# A minibinder on a FERM domain-containing protein

The starting design was a 94-residue helical minibinder that lay with its third and fourth helices against a FERM domain-containing protein from Cicadomorpha.

Target: MRKVWMTMVPGRDRQADTICHYPQELPKYMLGYQKCSKSDAILLAALIYRATFGDSLLELQNNSKKVIANLVPPFLLKLQSIKEWKKVIIEAYNNNSALSSEDAKIEFLKFVFPWSTFGSAFFDVKQMTDQQRFPEDITLAINKNGVFILDSQTREPLTLYPYTELTNWSSGRSTFTLNIGSVKLLCYTKLGYKMDDLITSYTALISPPNNGL

Starting binder: SEEEIERIKEEIREALERAKESSDKSEAEAAFKSAQEKFEYLREKYGDSSSSPFLFIFFSVVRNSKLILRLIAENSPSKRELANSIIQKLLDLL

Binder helix 3 reached the target's Phe111 and Asp40, helix 4 covered its Leu160 and Pro162, and both met the loop around its Pro114. Plausible as they seem, all structures and binding effects here were computed, not measured. Swaps always refer to the binder, and the baseline is the best design up to that point.

## Helices 3 and 4 and their surroundings

The first variant was F56Y/N64D/L82I. Phe56 had rested on target Glu107 and Phe111, Asn64 had grazed Pro114 and Trp115, and Leu82 had sat against Asn145, Phe148 and Leu160. As I read the prediction, this was a gain for binding, and it became the baseline. Tyr56 added a hydrogen bond to Glu107, Asp64 bonded to Ser116's side chain and backbone, and Ile82 traded Phe148 for Pro162. Any of these could have helped.

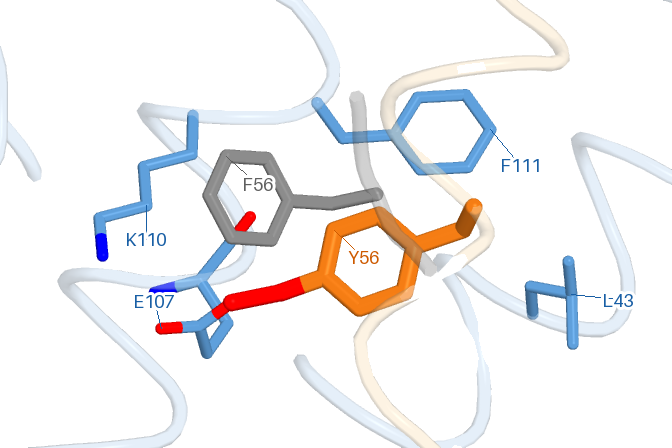
F56Y near target Leu43, Glu107, Lys110 and Phe111, with the old side chain gray, the new one orange and target residues blue. In every panel, a dashed line is a polar contact in that particular model; the description keeps to bonds found in a majority of the models.

Q36M changed a helix 2 glutamine with no lasting target contact. The modelled interaction was essentially undisturbed, and the baseline stayed. Methionine found no partner either.

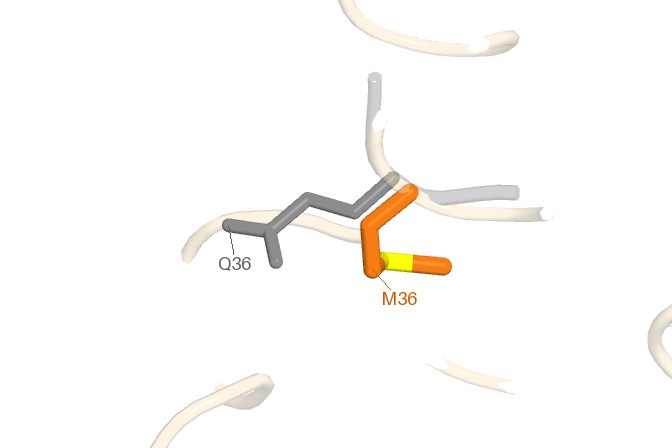
Q36M, with no target residue close enough to draw.

R63D/D64M replaced the arginine that bonded to target Lys35's backbone and paired with Asp40, plus the aspartate holding Ser116. With these swaps, the binder ended up far weaker in prediction. It had no reliable placement. Aspartate at 63 probably repelled Asp40, and methionine could not reproduce Asp64's hydrogen bonds.

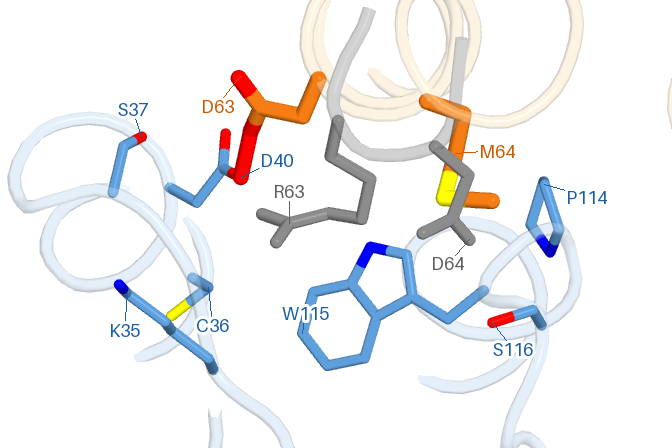
R63D/D64M near target Lys35, Asp40, Trp115 and Ser116.

I82L restored leucine where isoleucine had touched target Asn145, Leu160 and Pro162. When assessed, the variant was predicted to bind much less strongly than the baseline. No dependable complex emerged. Isoleucine branches closer to the backbone and may have fitted better, although the starting design had accommodated leucine.

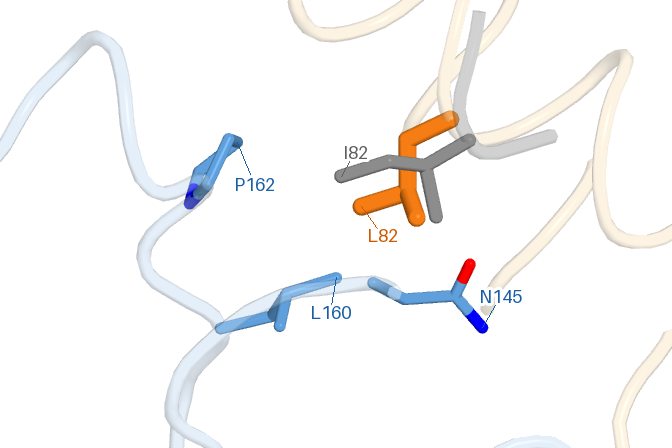
I82L beside target Asn145, Leu160 and Pro162.

Y56W enlarged the ring that lay on target Phe111 and bonded to Glu107. For predicted binding, this was inconsequential, so tyrosine stayed. Tryptophan left Glu107 and settled against Leu43, Leu47 and Phe111; the added hydrophobic contact perhaps offset the lost bond.

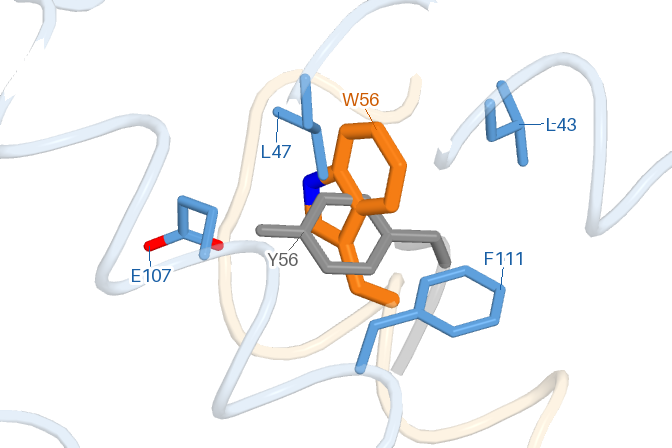
Y56W among target Leu43, Leu47, Glu107 and Phe111.

Y56R/D64A removed that same tyrosine and the aspartate bonded to target Ser116. Against the baseline, its computed binding was judged far worse. The binder's position became uncertain. Losing the aromatic ring, the hydrogen bonds or both could have been responsible.

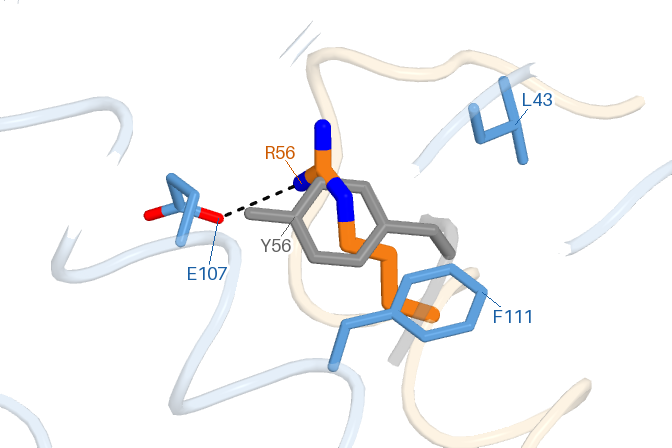
Y56R near target Leu43, Glu107 and Phe111.

In S34E/I57P/L71F, Ser34 had made no regular target contact, Ile57 had leaned on Lys110, and Leu71 on Leu160. To my eye, the prediction showed a gain, and all three were carried forward. Glu34 remained unengaged, while Pro57 and Phe71 kept their predecessors' partners. A stiffer backbone or broader cover for Leu160 might have helped, but neither was isolated.

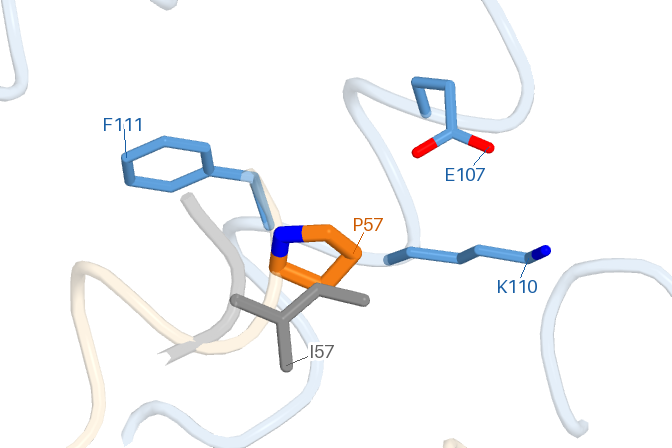
I57P near target Glu107, Lys110 and Phe111.

S60Y/R63L altered the serine bonded to target Phe111's backbone and the arginine touching Lys35 and Trp115. Owing to these swaps, the predicted interaction was severely undermined. No trustworthy arrangement was found. Tyrosine may have crowded a tight site, and leucine's side chain could not hydrogen-bond.

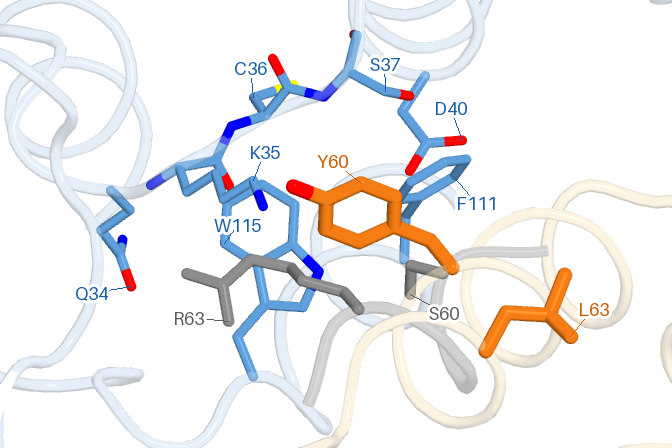
S60Y/R63L laid onto the earlier design's pose, near target Lys35, Asp40, Phe111 and Trp115.

I68V trimmed a helix 3 residue with no persistent target partner. With valine swapped in, the design was expected to be a stronger binder and became the baseline. Val68 also stayed clear of the target, so contacts did not explain the gain.

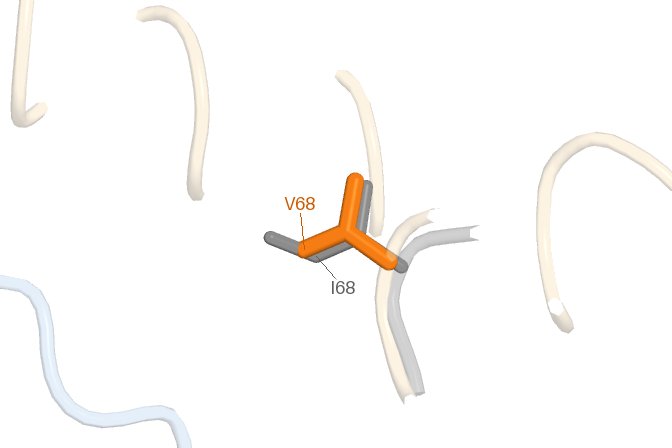
I68V, with no target residue near enough to show.

P53A/R63V/D92V changed Pro53, which touched target Asn96; Arg63, now bonded to Gln34, Lys35 and Thr117; and Asp92, which met Val9. On assessment, this variant was predicted to bind far less strongly than the baseline. It lacked a credible docked position. Losing Arg63's bonds was a likely cause, though that residue was never swapped alone.

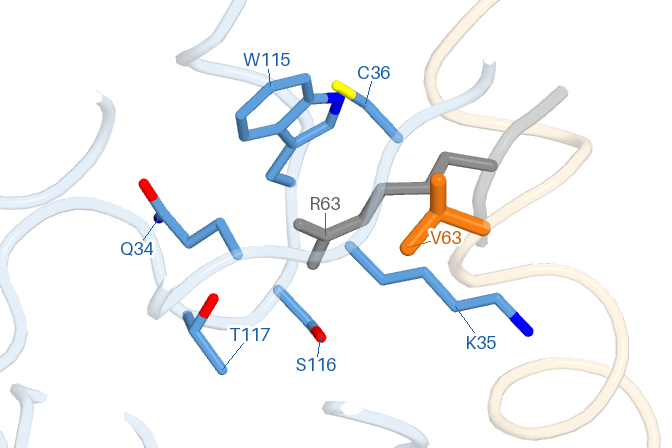
R63V near target Gln34, Lys35, Trp115 and Thr117.

## The periphery and the Leu160 patch

E21K/S26E altered residues in helices 1 and 2, neither in steady contact with the target. For modelled binding, the pair was beneficial and was kept. The new side chains remained outside the interface, but binder Ser60 gained a backbone hydrogen bond to target Trp115, suggesting an indirect effect.

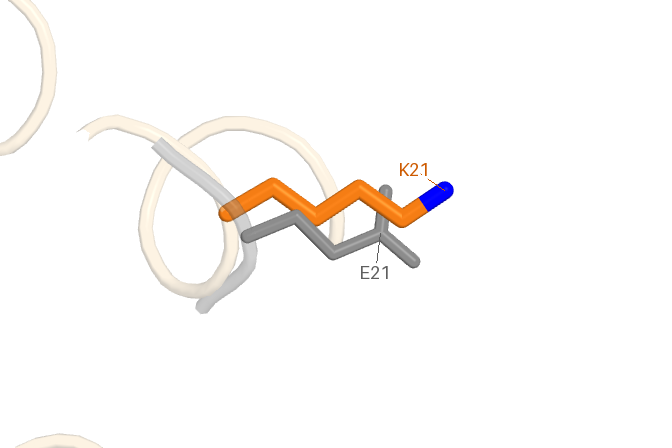
E21K, with no target residue within drawing range.

R70M replaced a helix 3 arginine that had no consistent partner. Its predicted binding was judged far worse than the baseline's. Methionine only brushed target Leu158 and Thr159, and Ser60's bond to Trp115 disappeared. Arginine's charge may have mattered even without a fixed contact.

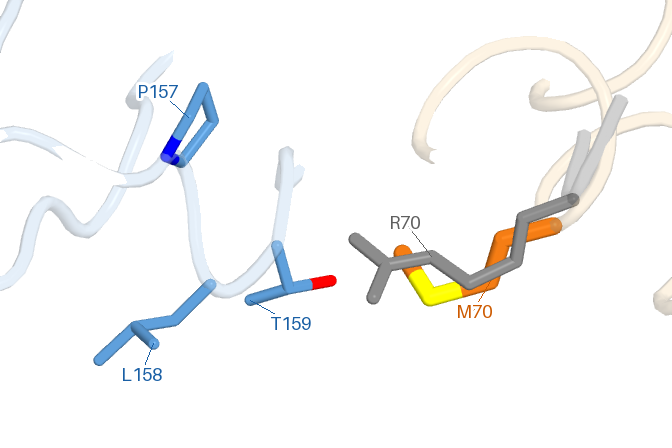
R70M beside target Pro157, Leu158 and Thr159.

D64N/F71I/E74G changed the aspartate on target Ser116, the phenylalanine on Leu160 and an unengaged glutamate. I read the computed result as a large loss. Asn64 bonded to the backbones of Pro114 and Ser116 but missed the serine side chain, while Ile71 still touched Leu160. Binder Ser60 and Arg63 lost bonds to Trp115 and Gln34, respectively. Glycine may also have loosened helix 3.

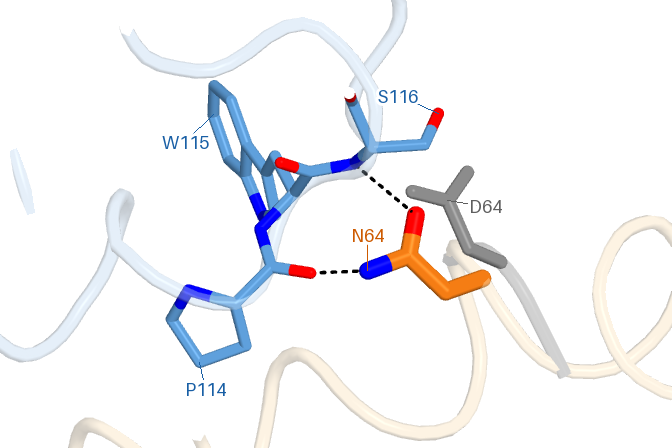
D64N near target Pro114, Trp115 and Ser116.

S22A/F71L combined a swap at a loop serine lacking target contacts with one at the ring on Leu160. Due to the pair, the modelled interaction was badly undermined. Ala22 found no partner and Leu71 kept Leu160, but the same bonds to Trp115 and Gln34 vanished. Helix 3 may have shifted.

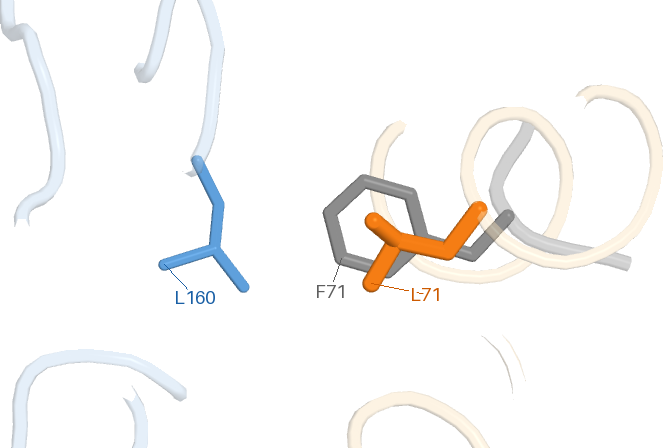
F71L, from S22A/F71L, against target Leu160.

D24S changed another loop residue with no stable target contact. With serine in place, the binder came out weaker in prediction. Ser24 made no contact either, yet Ser60's bond to target Trp115 was again missing, hinting at an effect transmitted through the fold.

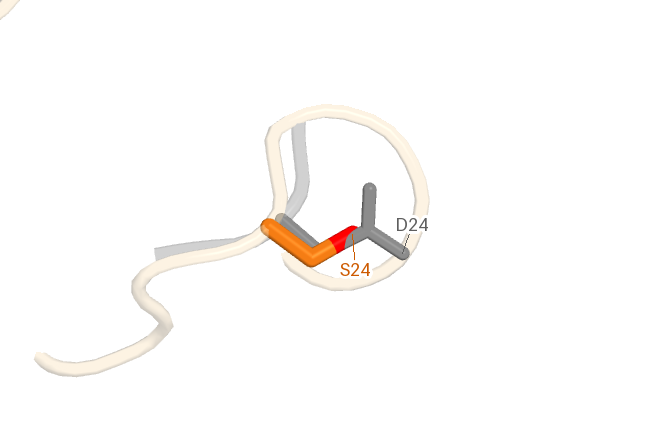
D24S, with no target residue close enough to appear.

D24S/F71L paired that loop swap with replacement of the ring on target Leu160. Assessed for binding, the variant was predicted to hold much less strongly than the baseline. Leu71 still reached Leu160, but binder Ser60 lost its Phe111 packing and its Trp115 bond. The drop exceeded that of D24S alone, suggesting a cost to leucine in this setting.

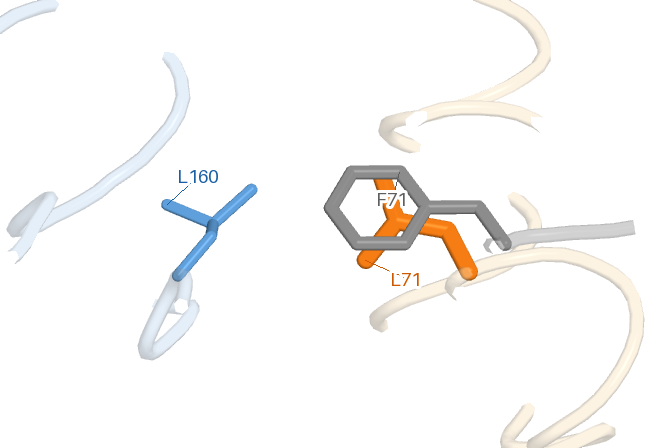
F71L, from D24S/F71L, beside target Leu160.

A19V/D48N/F71L changed an unengaged helix 1 alanine, a loop aspartate whose backbone bonded to target Asn95, and again the ring on Leu160. For predicted binding, the combination was beneficial, and it became the baseline. Val19 made no target contact and Asn48 only skimmed Asn95. Binder Leu67 and Lys79 joined Leu71 on Leu160, while Val61 gained contact with Pro114 and Leu90 lost it. Leucine's value at 71 apparently depended on the accompanying swaps.

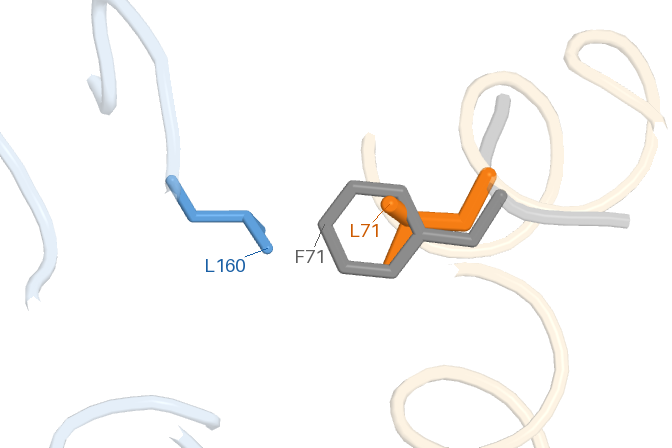
F71L, from A19V/D48N/F71L, next to target Leu160.

## The Ser116 loop

D64H replaced the aspartate bonded to target Ser116. Compared with the baseline, its computed binding was judged far worse. Histidine bonded instead to Trp115 and the Lys35 backbone, and binder Arg43 lost its links to target Ser39 and Asp40. The new bonds apparently could not replace those lost.

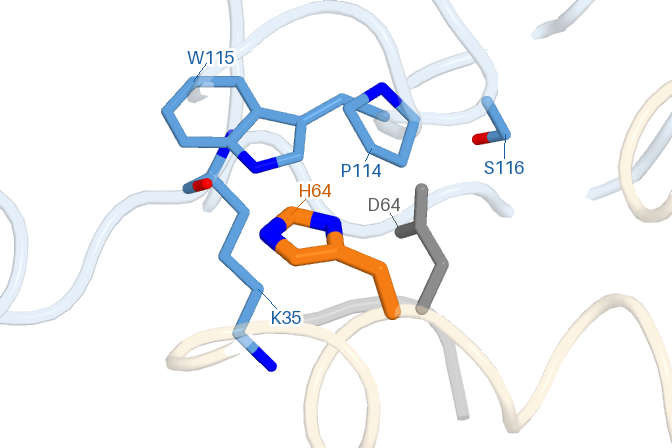
D64H near target Lys35, Pro114, Trp115 and Ser116.

## What this target wants

The best design carried F56Y/N64D/L82I, S34E/I57P, I68V, E21K/S26E and A19V/D48N, with position 71 back at leucine. It was predicted to bind far better than the start, through a confidently modelled interface.

Final binder: SEEEIERIKEEIREALERVKKSSDKEEAEAAFKEAQEKFEYLREKYGNSSSSPFLYPFFSVVRDSKLVLRLIAENSPSKREIANSIIQKLLDLL

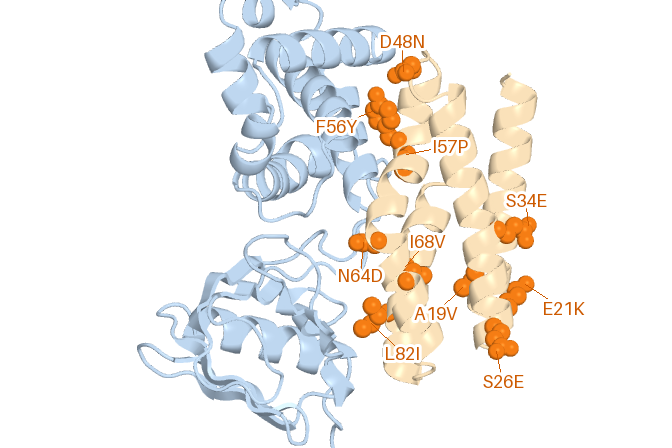
The final complex, with the target pale blue, the binder pale orange and side chains that differ from the start as orange spheres.

On helix 3, the predictions favored tyrosine or tryptophan at 56, against target Leu43, Leu47 and Phe111, and aspartate at 64 for Ser116. Small Ser60 bonded to Phe111 and Trp115, and long, polar Arg63 reached Gln34, Lys35 and Thr117, though both were tested only in combinations. Arginine was also favored at 70, where it finally bonded to Pro157's backbone.

The target's Leu160 and Pro162 patch suited hydrophobic side chains: isoleucine at 82, and phenylalanine or leucine at 71, depending on context. Binder Arg43, Lys89 and Leu93 also carried contacts but were never varied.

The predictions argued against giving up Arg63, Asp64 or Arg70, returning to leucine at 82, or assuming that positions outside the interface, such as 24, were free to change.